# What makes an antibody better against a DUF2285 domain-containing protein?

The target is the DUF2285 domain-containing protein from *Mesorhizobium* sp.; the chain shown may be one domain of it.

Target sequence: MEDEDWIDNEAPELAGVTPYDVAHFPTYVVLLMAQDKGIDWRKVARATLNIDPERQPERARRVWASHLARARWLATSGCDRLRSDLLQ

The binder is an antibody Fv with a heavy chain (HC) and a light chain (LC), each numbered sequentially from its first residue.

Starting design: VH: QVQLVQSGAEVRKPGASVTVSCKTSGYTVTKENIVWVRQAPGQGLEWMGVILFKNGFSYFAQKFKGRVTLTRDTSTSTVFMELSSLRSDDTAIYYCAREYFFKYGGRTVSSLDFWGQGTLVTVSS VL: DIVMTQSPLSLPVTPGEAASISCRSSQSVQNSKGTNVLDWYLQKPGQSPQLLIYLVSKRYTGVPHRFSGSGSGTEFTLKISRVEAEDVGVYYCMQNVDFPTFGQGTKVEIK

Modelled complex:
């Protein structure tokens, strides 16, 4: 059976845009928008990352935090495409 | 049997646009993407862009930004690449390829595991 | 972008002899877990490219054992232990740790 866990436990930390980043660009946009609106990270983990924060609290926090940090880095310095799409 | 079947050869004049299609079959799309790669005569391979088949999000090499549009039709499992403002140095064989993701060592990585047959686009005055 | 440099660019071989193709990257192709994300593709005459080796050394389905890959970091090698006529074509390395880039290709031909 194919592995259906689409999201890694940690986002990439490389200086360049990776294929993983491109594949998760819609997720990054949602994470950034949810942060701007002050939405509770537990709701975001459940709805966007498909991780139950009550059953896997440490994983949910780690995945959310790392992918949000990656999205911020891409939006501010790492990816003109993501920055441009967010300004739309 | 995974197959990517591309549309036929095209001839265009400089300044025109061209659209190449890539029809996929033999698999159910889950997380696979379609990458476009071109090859000018006697030259190597050049990565152009990728489209996420499930949602239509696309990402391009800087060189092609603004001239390439990628779209998809999920009902026919087909991806379309449009290249506009054609120049003579756009003459190339254009390939679509499947980007397949898998986990290794705790990270998701990808390879281009199946390729279309290629579409020659000739731009001449 | 990570620049991939192959050598030699042309490699004439006698059938039955070994062939060795080098690929060097301008930066490490290792991801954060130490995996080298480097593939080899073969484009036979008149055909589209095909995946040959992934993750440096793993043979894709149906690839003969005479093909082997090795290397780490910035230096990689593809070896063909005994070249056969069907092995002619252009071999490309590609890194996919970052924005994907190809080497310029090595043309293997029978002399």
């Amino acid at each position: 059976m194919e592995d259906e866990d689409w999201i890694d436990n940690e986002a990439p930390e490389l200086a360049g845009v990776t294929p993983y980043d491109v594949a998760h660009f819609p997720t990054y946009v949602v994470l950034l928008m949810a942060q701007d609106k002050g939405i509770d990270w537990r709701k975001v983990a459940r709805a966007t990352l498909n991780i139950d924060p009550e059953r896997q609290p440490e994983r949910a926090r780690r995945v959310w935090a790392s992918h949000l940090a990656r999205a911020r880095w891409l939006a501010t310095s790492g990816c003109d495409r993501l920055r441009s799409d967010l300004l739309q | 049997q995974v197959q990517l079947v591309q549309s036929g050869a095209e001839v265009r004049k400089p300044g025109a646009s061209v659209t190449v299609s890539c029809k996929t079959s033999g698999y159910t799309v889950t997380k696979e993407n379609i990458v476009w790669v071109r090859q000018a005569p006697g030259q190597g391979l050049e990565w152009m862009g990728v489209i996420l088949f499930k949602n239509g999000f696309s990402y391009f090499a800087q060189k092609f930004k603004g001239r390439v549009t990628l779209t998809r039709d999920t009902s026919t499992s087909t991806v379309f690449m449009e290249l506009s403002s054609l120049r003579s140095d756009d003459t190339a064989i254009y390939y679509c390829a499947r980007e397949y993701f898998f986990k290794y060592g705790g990270r998701t990585v990808s390879s281009l595991d199946f390729w279309g047959q290629g579409t020659l686009v000739t731009v001449s005055s | 972008d990570i620049v991939m440099t192959q050598s030699p660019l042309s490699l004439p071989v006698t059938p039955g002899e070994a062939a060795s193709i080098s690929c060097r990257s301008s930066q490490s192709v290792q991801n954060s877990k130490g995996t080298n994300v480097l593939d080899w593709y073969l484009q036979k005459p008149g055909q589209s490219p095909q995946l040959l080796i992934y993750l440096v050394s793993k043979r894709y389905t149906g690839v003969p054992h005479r093909f082997s890959g090795s290397g780490s970091g910035t230096e990689f090698t593809l070896k063909i232990s005994r070249v056969e006529a069907e092995d002619v074509g252009v071999y490309y390395c590609m890194q996919n740790v970052d924005f994907p880039t190809f080497g310029q290709g090595t043309k293997v031909e029978i002399k």

Structures and outcomes here are computed, not measured: every effect reported rests on how a structure prediction model scores the interface.

## 1. HC T108S

Does the replacement T108S, in the third heavy-chain loop (CDR-H3), reduce predicted binding to the target? No, it increases it, and the new design becomes the incumbent, the best so far against which the next trial is compared.

In the model, T108 bonds to the target's D8 twice over, through its backbone and through its side chain, and it also rests against the target's Y20. S108 keeps all of this, since serine retains the hydroxyl and sheds only a methyl group. The one listed change is elsewhere: LC K33 now forms a salt bridge with the target's E10. Whether that accounts for the gain, the contacts cannot say.

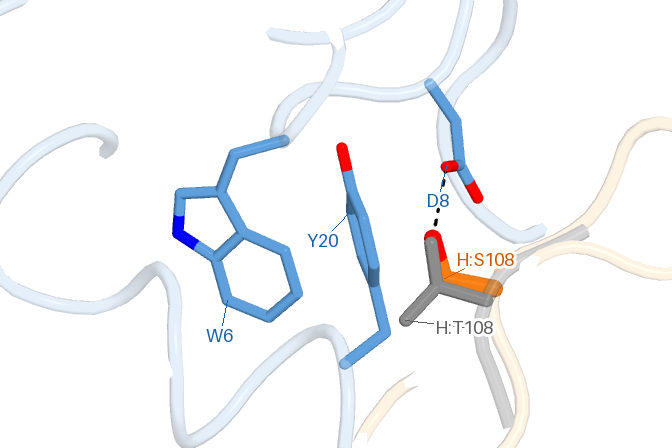
Close-up of HC T108S with target residues W6, D8 and Y20; the old side chain is gray, the new one orange and the target's residues blue. Throughout, dashed lines are the polar contacts of just the one model drawn; the text follows the consensus of the predictions, so the two can differ.

## 2. LC S32N

Is S32N, in CDR-L1, an upgrade over the incumbent for predicted binding? No, it's a sideways move, and the incumbent stays.

S32 only grazes the target's E13 and L14. N32 reaches further: its side chain hydrogen-bonds to the backbone of E13 and lies against both residues. Asparagine is larger than serine and still polar, so the extra contact is unsurprising. Why it brings no predicted gain is not visible in the contacts.

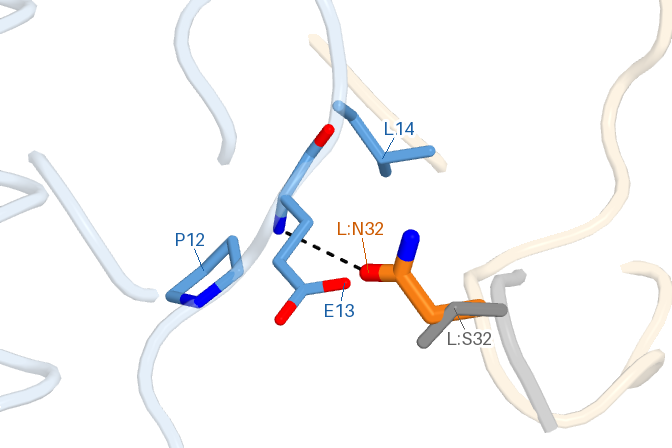
Close-up of LC S32N with target residues P12, E13 and L14.

## 3. HC F57I

I'd be very thankful if you could tell me whether the F57I variant, changed in CDR-H2, loses or gains predicted affinity relative to the incumbent. It loses affinity, and the incumbent is kept.

F57 lays its ring against the target's F25 and P26. For I57 the model gives no placement reliable enough to read contacts from. Isoleucine is still greasy but has no aromatic ring, so the loss probably reflects how well a flat ring suits this patch of F25 and P26.

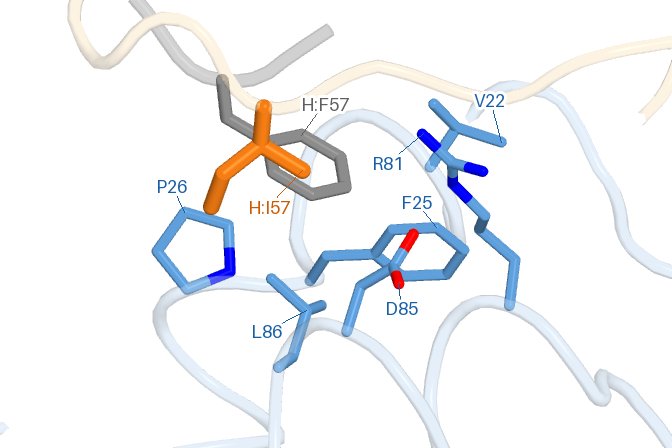
Close-up of HC F57I with target residues V22, F25, P26, R81, D85 and L86.

## 4. HC N55F

After N55F, also in CDR-H2, how well is this binder expected to bind? Probably less well than before, so the replacement is not carried forward.

N55 sits at the edge of the interface, just brushing the target's P26. F55 makes fuller contact with that same proline. On paper this looks like a gain, a large nonpolar side chain meeting a nonpolar residue, yet the prediction goes the other way. The listed contacts don't explain it; they show only that added contact with P26 is not enough.

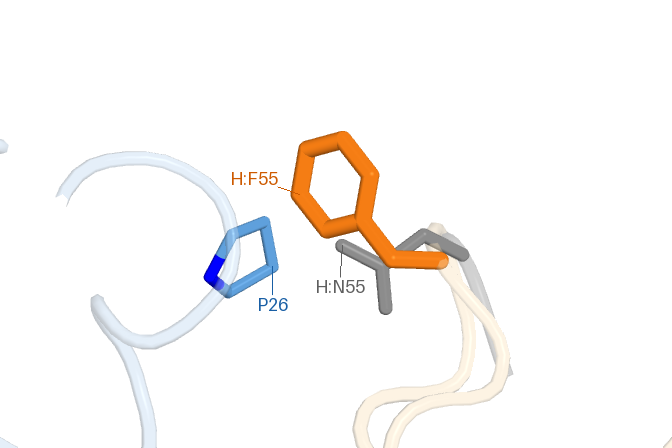
Close-up of HC N55F with target residue P26.

## 5. HC Y59R

My supervisor asked me to check this, so I would be grateful for your help: is the Y59R version, changed in CDR-H2, predicted to be a better binder than the incumbent? No, it's a much poorer binder, and the incumbent stands.

Y59 touches three target residues: V22, F25 and R81. The model offers no dependable position for R59, so its new contacts are unknown. A likely reason for the large drop is that arginine gives up the aromatic ring and brings a positive charge towards R81, which is itself positive.

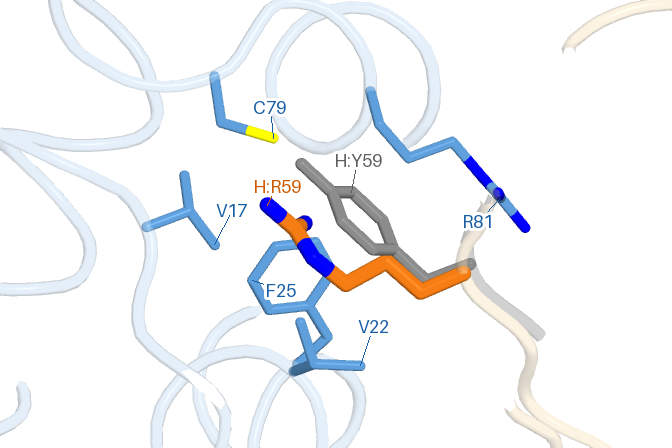
Close-up of HC Y59R, the variant laid onto the earlier design's pose, with target residues V17, V22, F25, C79 and R81.

## 6. LC N96S

Does N96S, in CDR-L3, reduce predicted binding to the target? No, it increases it, and the variant takes over as the incumbent.

N96 makes only light contact with the target's P19, and S96 does the same. Serine is smaller than asparagine and, like it, polar and uncharged. No contact is listed as gained or lost, so the improvement has no visible cause at the interface.

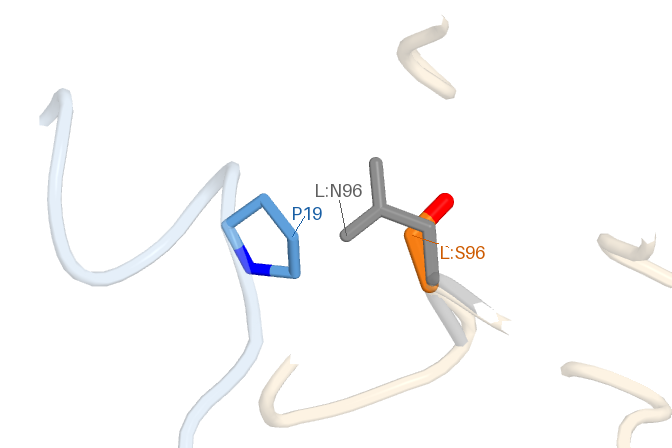
Close-up of LC N96S with target residue P19.

## 7. HC S108Y

Is S108Y, at the CDR-H3 position from the first trial, an upgrade over the incumbent for predicted binding? No, it's a severe downgrade, and the incumbent remains.

S108 bonds to the target's D8 through both backbone and side chain, and sits against Y20. Y108 has no trustworthy placement in the model. Tyrosine also carries a hydroxyl, but at the far end of a bulky ring, so size is the probable problem: the spot beside D8 and Y20 seems to hold a small side chain.

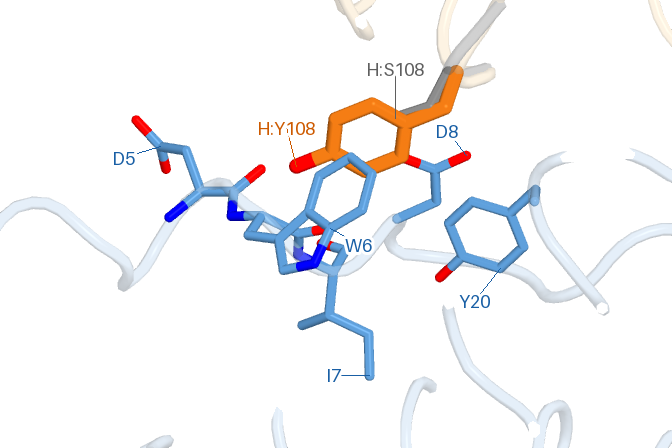
Close-up of HC S108Y, the variant laid onto the earlier design's pose, with target residues D5, W6, I7, D8 and Y20.

## 8. LC D98M

I'd be very thankful if you could tell me whether the D98M variant, changed in CDR-L3, loses or gains predicted affinity relative to the incumbent. It gains affinity, and it becomes the new incumbent.

D98 lies against the target's G16, and M98 keeps that contact. What changes is the chemistry: a negative charge gives way to a flexible nonpolar side chain. Glycine has no side chain with which to answer a charge, so a nonpolar neighbor probably suits it better. HC K103 also gains a contact with the target's D8, which may play a part.

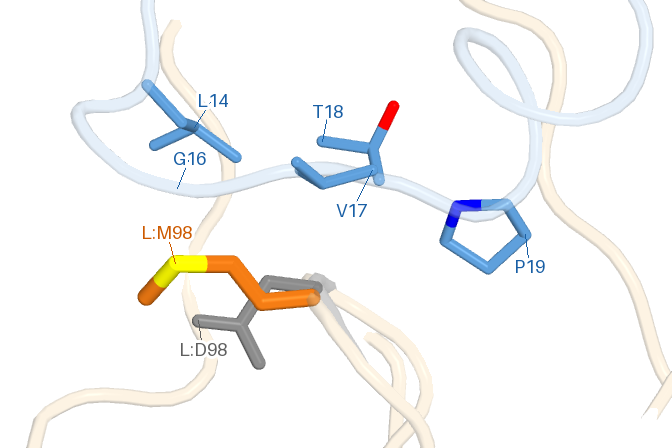
Close-up of LC D98M with target residues L14, G16, V17, T18 and P19.

## 9. HC S108G

After S108G, in CDR-H3, how well is this binder expected to bind? Probably less well than before, so S108 stays in the incumbent.

In the current incumbent, S108 touches the target's W6 and Y20 and bonds to D8 through both backbone and side chain. G108 keeps only the backbone bond. Glycine has no side chain to offer, and the loss of the hydroxyl's bond and of the packing is the likely reason for the decline.

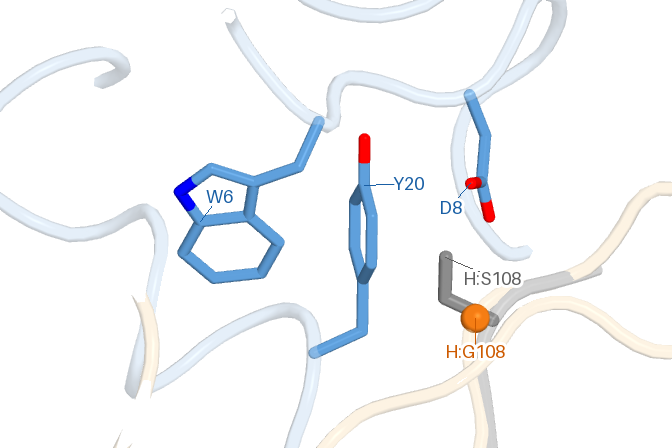
Close-up of HC S108G with target residues W6, D8 and Y20.

## 10. LC V97M

My supervisor asked me to check this, so I would be grateful for your help: is the V97M version, changed in CDR-L3, predicted to be a better binder than the incumbent? No, it's a poorer binder, and it is set aside.

V97 skims three target residues, L14, T18 and P19. M97 settles more firmly on L14 but no longer touches the other two. Both side chains are nonpolar, so the difference is mainly one of size and shape, and the longer methionine may simply fit less well here.

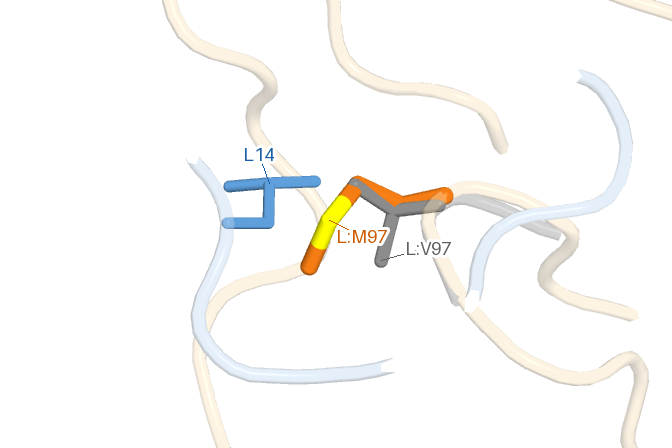
Close-up of LC V97M with target residue L14.

## 11. HC V50F

Does V50F, in CDR-H2, reduce predicted binding to the target? Yes, it reduces it greatly, and the incumbent is unchanged.

V50 has only a light touch on the target's V22, whereas F50 presses on both P19 and V22. The surroundings shift as well. HC F57 trades P26 for V22, HC Y59 picks up V17, HC F60 picks up R81, and HC K103 lets go of D8. The much larger ring probably disturbs an arrangement that works better with a small residue at its center.

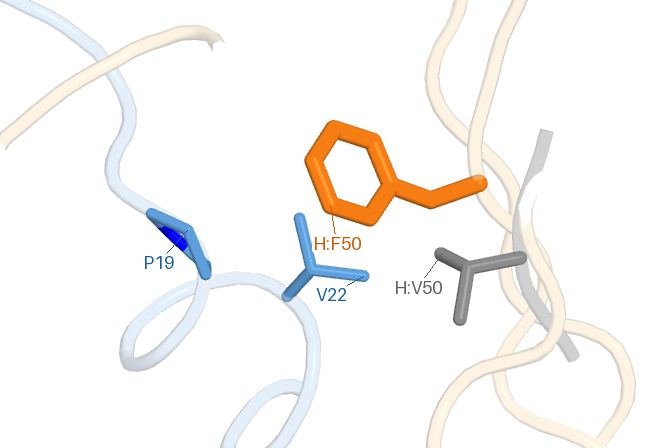
Close-up of HC V50F with target residues P19 and V22.

## 12. LC K33R

Is K33R, in CDR-L1, an upgrade over the incumbent for predicted binding? No, it's a sideways move, and the incumbent keeps its place.

K33 forms a salt bridge with the target's E10. R33 carries the same positive charge but only grazes E10 in the model. Since the prediction hardly moves, this salt bridge seems to contribute little by itself, which is a reason for caution about crediting it in the first trial.

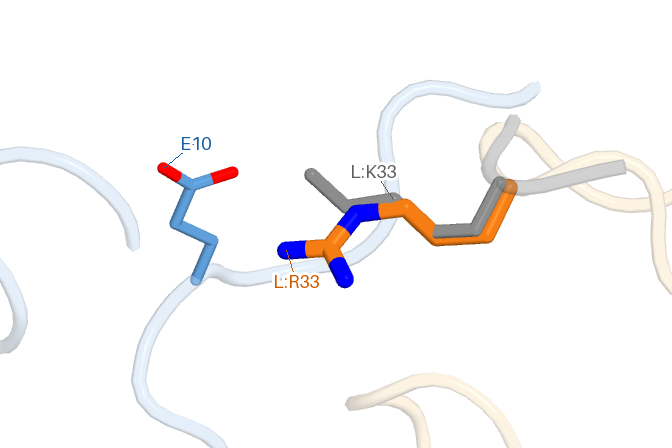
Close-up of LC K33R with target residue E10.

## 13. LC S96F

I'd be very thankful if you could tell me whether the S96F variant, changed in CDR-L3, loses or gains predicted affinity relative to the incumbent. It loses affinity, so S96 stays.

S96 barely meets the target's P19, while F96 covers it properly. That contact has a price: LC P100 comes away from P19, and HC F101 comes away from Y20. The bulky ring probably crowds its neighbors, winning one contact at the expense of others.

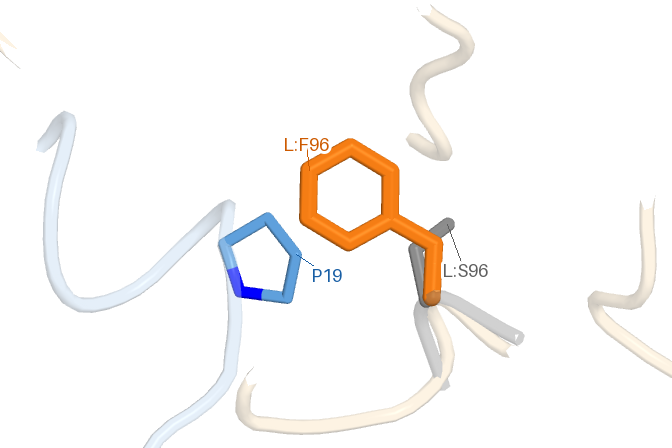
Close-up of LC S96F with target residue P19.

## 14. LC V97A

After V97A, in CDR-L3, how well is this binder expected to bind? Probably about as well as before, and the incumbent is retained.

A97 skims the same target residues as V97: L14, T18 and P19. Nearby, LC M98 gains contact with L14, while HC K103 loses its contact with D8. Alanine is smaller but still nonpolar, and trimming a side chain that makes only light contact would be expected to matter little.

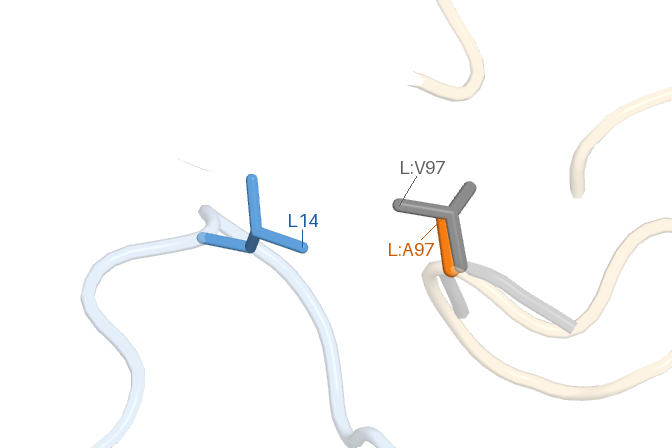
Close-up of LC V97A with target residue L14.

## 15. HC Y59T

My supervisor asked me to check this, so I would be grateful for your help: is the Y59T version, changed in CDR-H2, predicted to be a better binder than the incumbent? No, it's a poorer binder, and Y59 is kept.

Y59 rests on the target's V22 and R81; T59 rests on V22 and L82. Around it, HC F57 loses R81 and the backbone of HC S58 loses its hydrogen bond to R81, though LC F99 gains V17, V22 and R81. Threonine keeps a hydroxyl but has no ring, so the ring is probably what is missed.

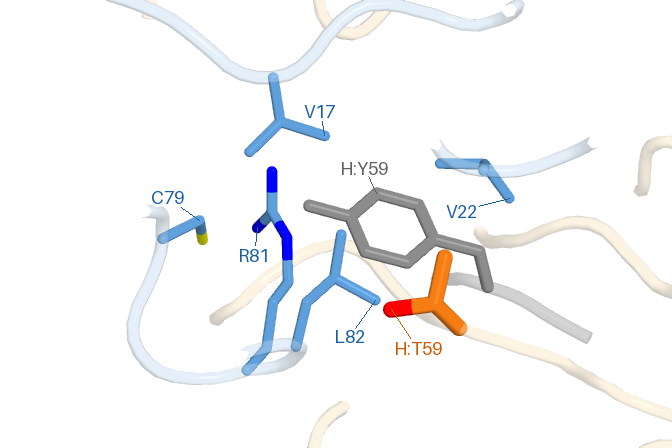
Close-up of HC Y59T with target residues V17, V22, C79, R81 and L82.

## 16. HC Y59Q

Does Y59Q, at the same CDR-H2 position, reduce predicted binding to the target? Yes, it reduces it greatly, and the incumbent holds.

Q59 still touches V22 and R81, and its side chain adds a hydrogen bond to the backbone of R81. HC K65 gains a bond of the same kind, and HC F57 gains V22 and L82. Against this, F57 loses P26 and R81, and HC S58 again loses its backbone bond to R81. As with threonine, the likely shortfall is the aromatic ring, which a polar side chain does not replace.

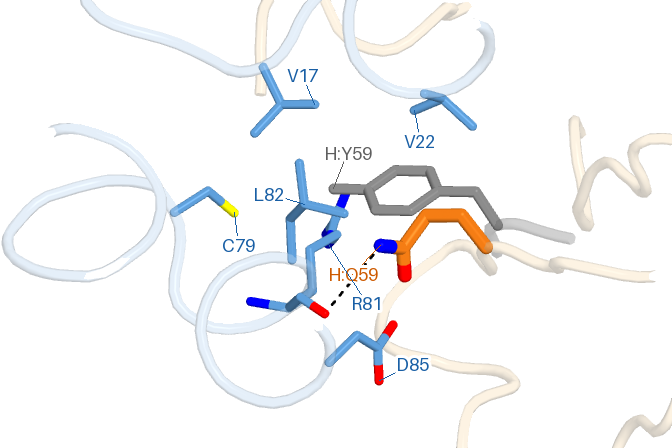
Close-up of HC Y59Q with target residues V17, V22, C79, R81, L82 and D85.

## The overall best

The overall best is the design from trial 8, which carries HC T108S, LC N96S and LC D98M. It is predicted to bind far better than the starting design.

Final design: VH: QVQLVQSGAEVRKPGASVTVSCKTSGYTVTKENIVWVRQAPGQGLEWMGVILFKNGFSYFAQKFKGRVTLTRDTSTSTVFMELSSLRSDDTAIYYCAREYFFKYGGRSVSSLDFWGQGTLVTVSS VL: DIVMTQSPLSLPVTPGEAASISCRSSQSVQNSKGTNVLDWYLQKPGQSPQLLIYLVSKRYTGVPHRFSGSGSGTEFTLKISRVEAEDVGVYYCMQSVMFPTFGQGTKVEIK

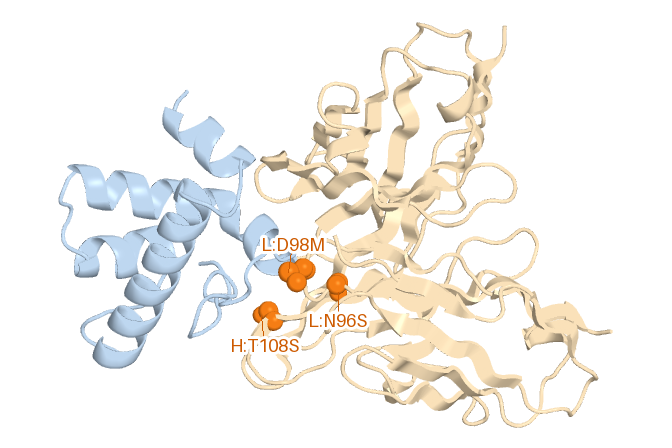
The whole final complex, with the target in pale blue, the binder in pale orange and the side chains that differ from the start as orange spheres.

## What this target wants from a binder

The predictions favor aromatic side chains in CDR-H2 where the loop meets V22, F25, P26 and R81 of the target. HC Y59 is the clearest case: arginine, threonine and glutamine all do worse there, whether or not they make new contacts. HC F57 looks similar, though only isoleucine has been tried. HC V50 is best left small, and HC N55 gains nothing from becoming a phenylalanine.

In CDR-H3, position 108 favors a small side chain with a hydroxyl beside D8 and Y20. Serine outranks threonine, glycine gives up too much, and tyrosine is probably too large.

In CDR-L3, the predictions favor a nonpolar side chain over a charged one at position 98, next to G16, though only methionine and aspartate are compared. Position 96 does best with serine, and position 97 accepts valine or alanine but not methionine. In CDR-L1, positions 32 and 33 tolerate the changes tried.

Other residues carry much of the modelled interface without having been varied: HC F101 against W6, P19, Y20 and A23, HC R107 at E10 and A11, and LC F99, whose backbone pairs with that of V17. Keeping them is sensible, but their worth is untested here. Above all, avoid judging a replacement by added contact alone: several bulky side chains touch more of the target and are still predicted to bind less well.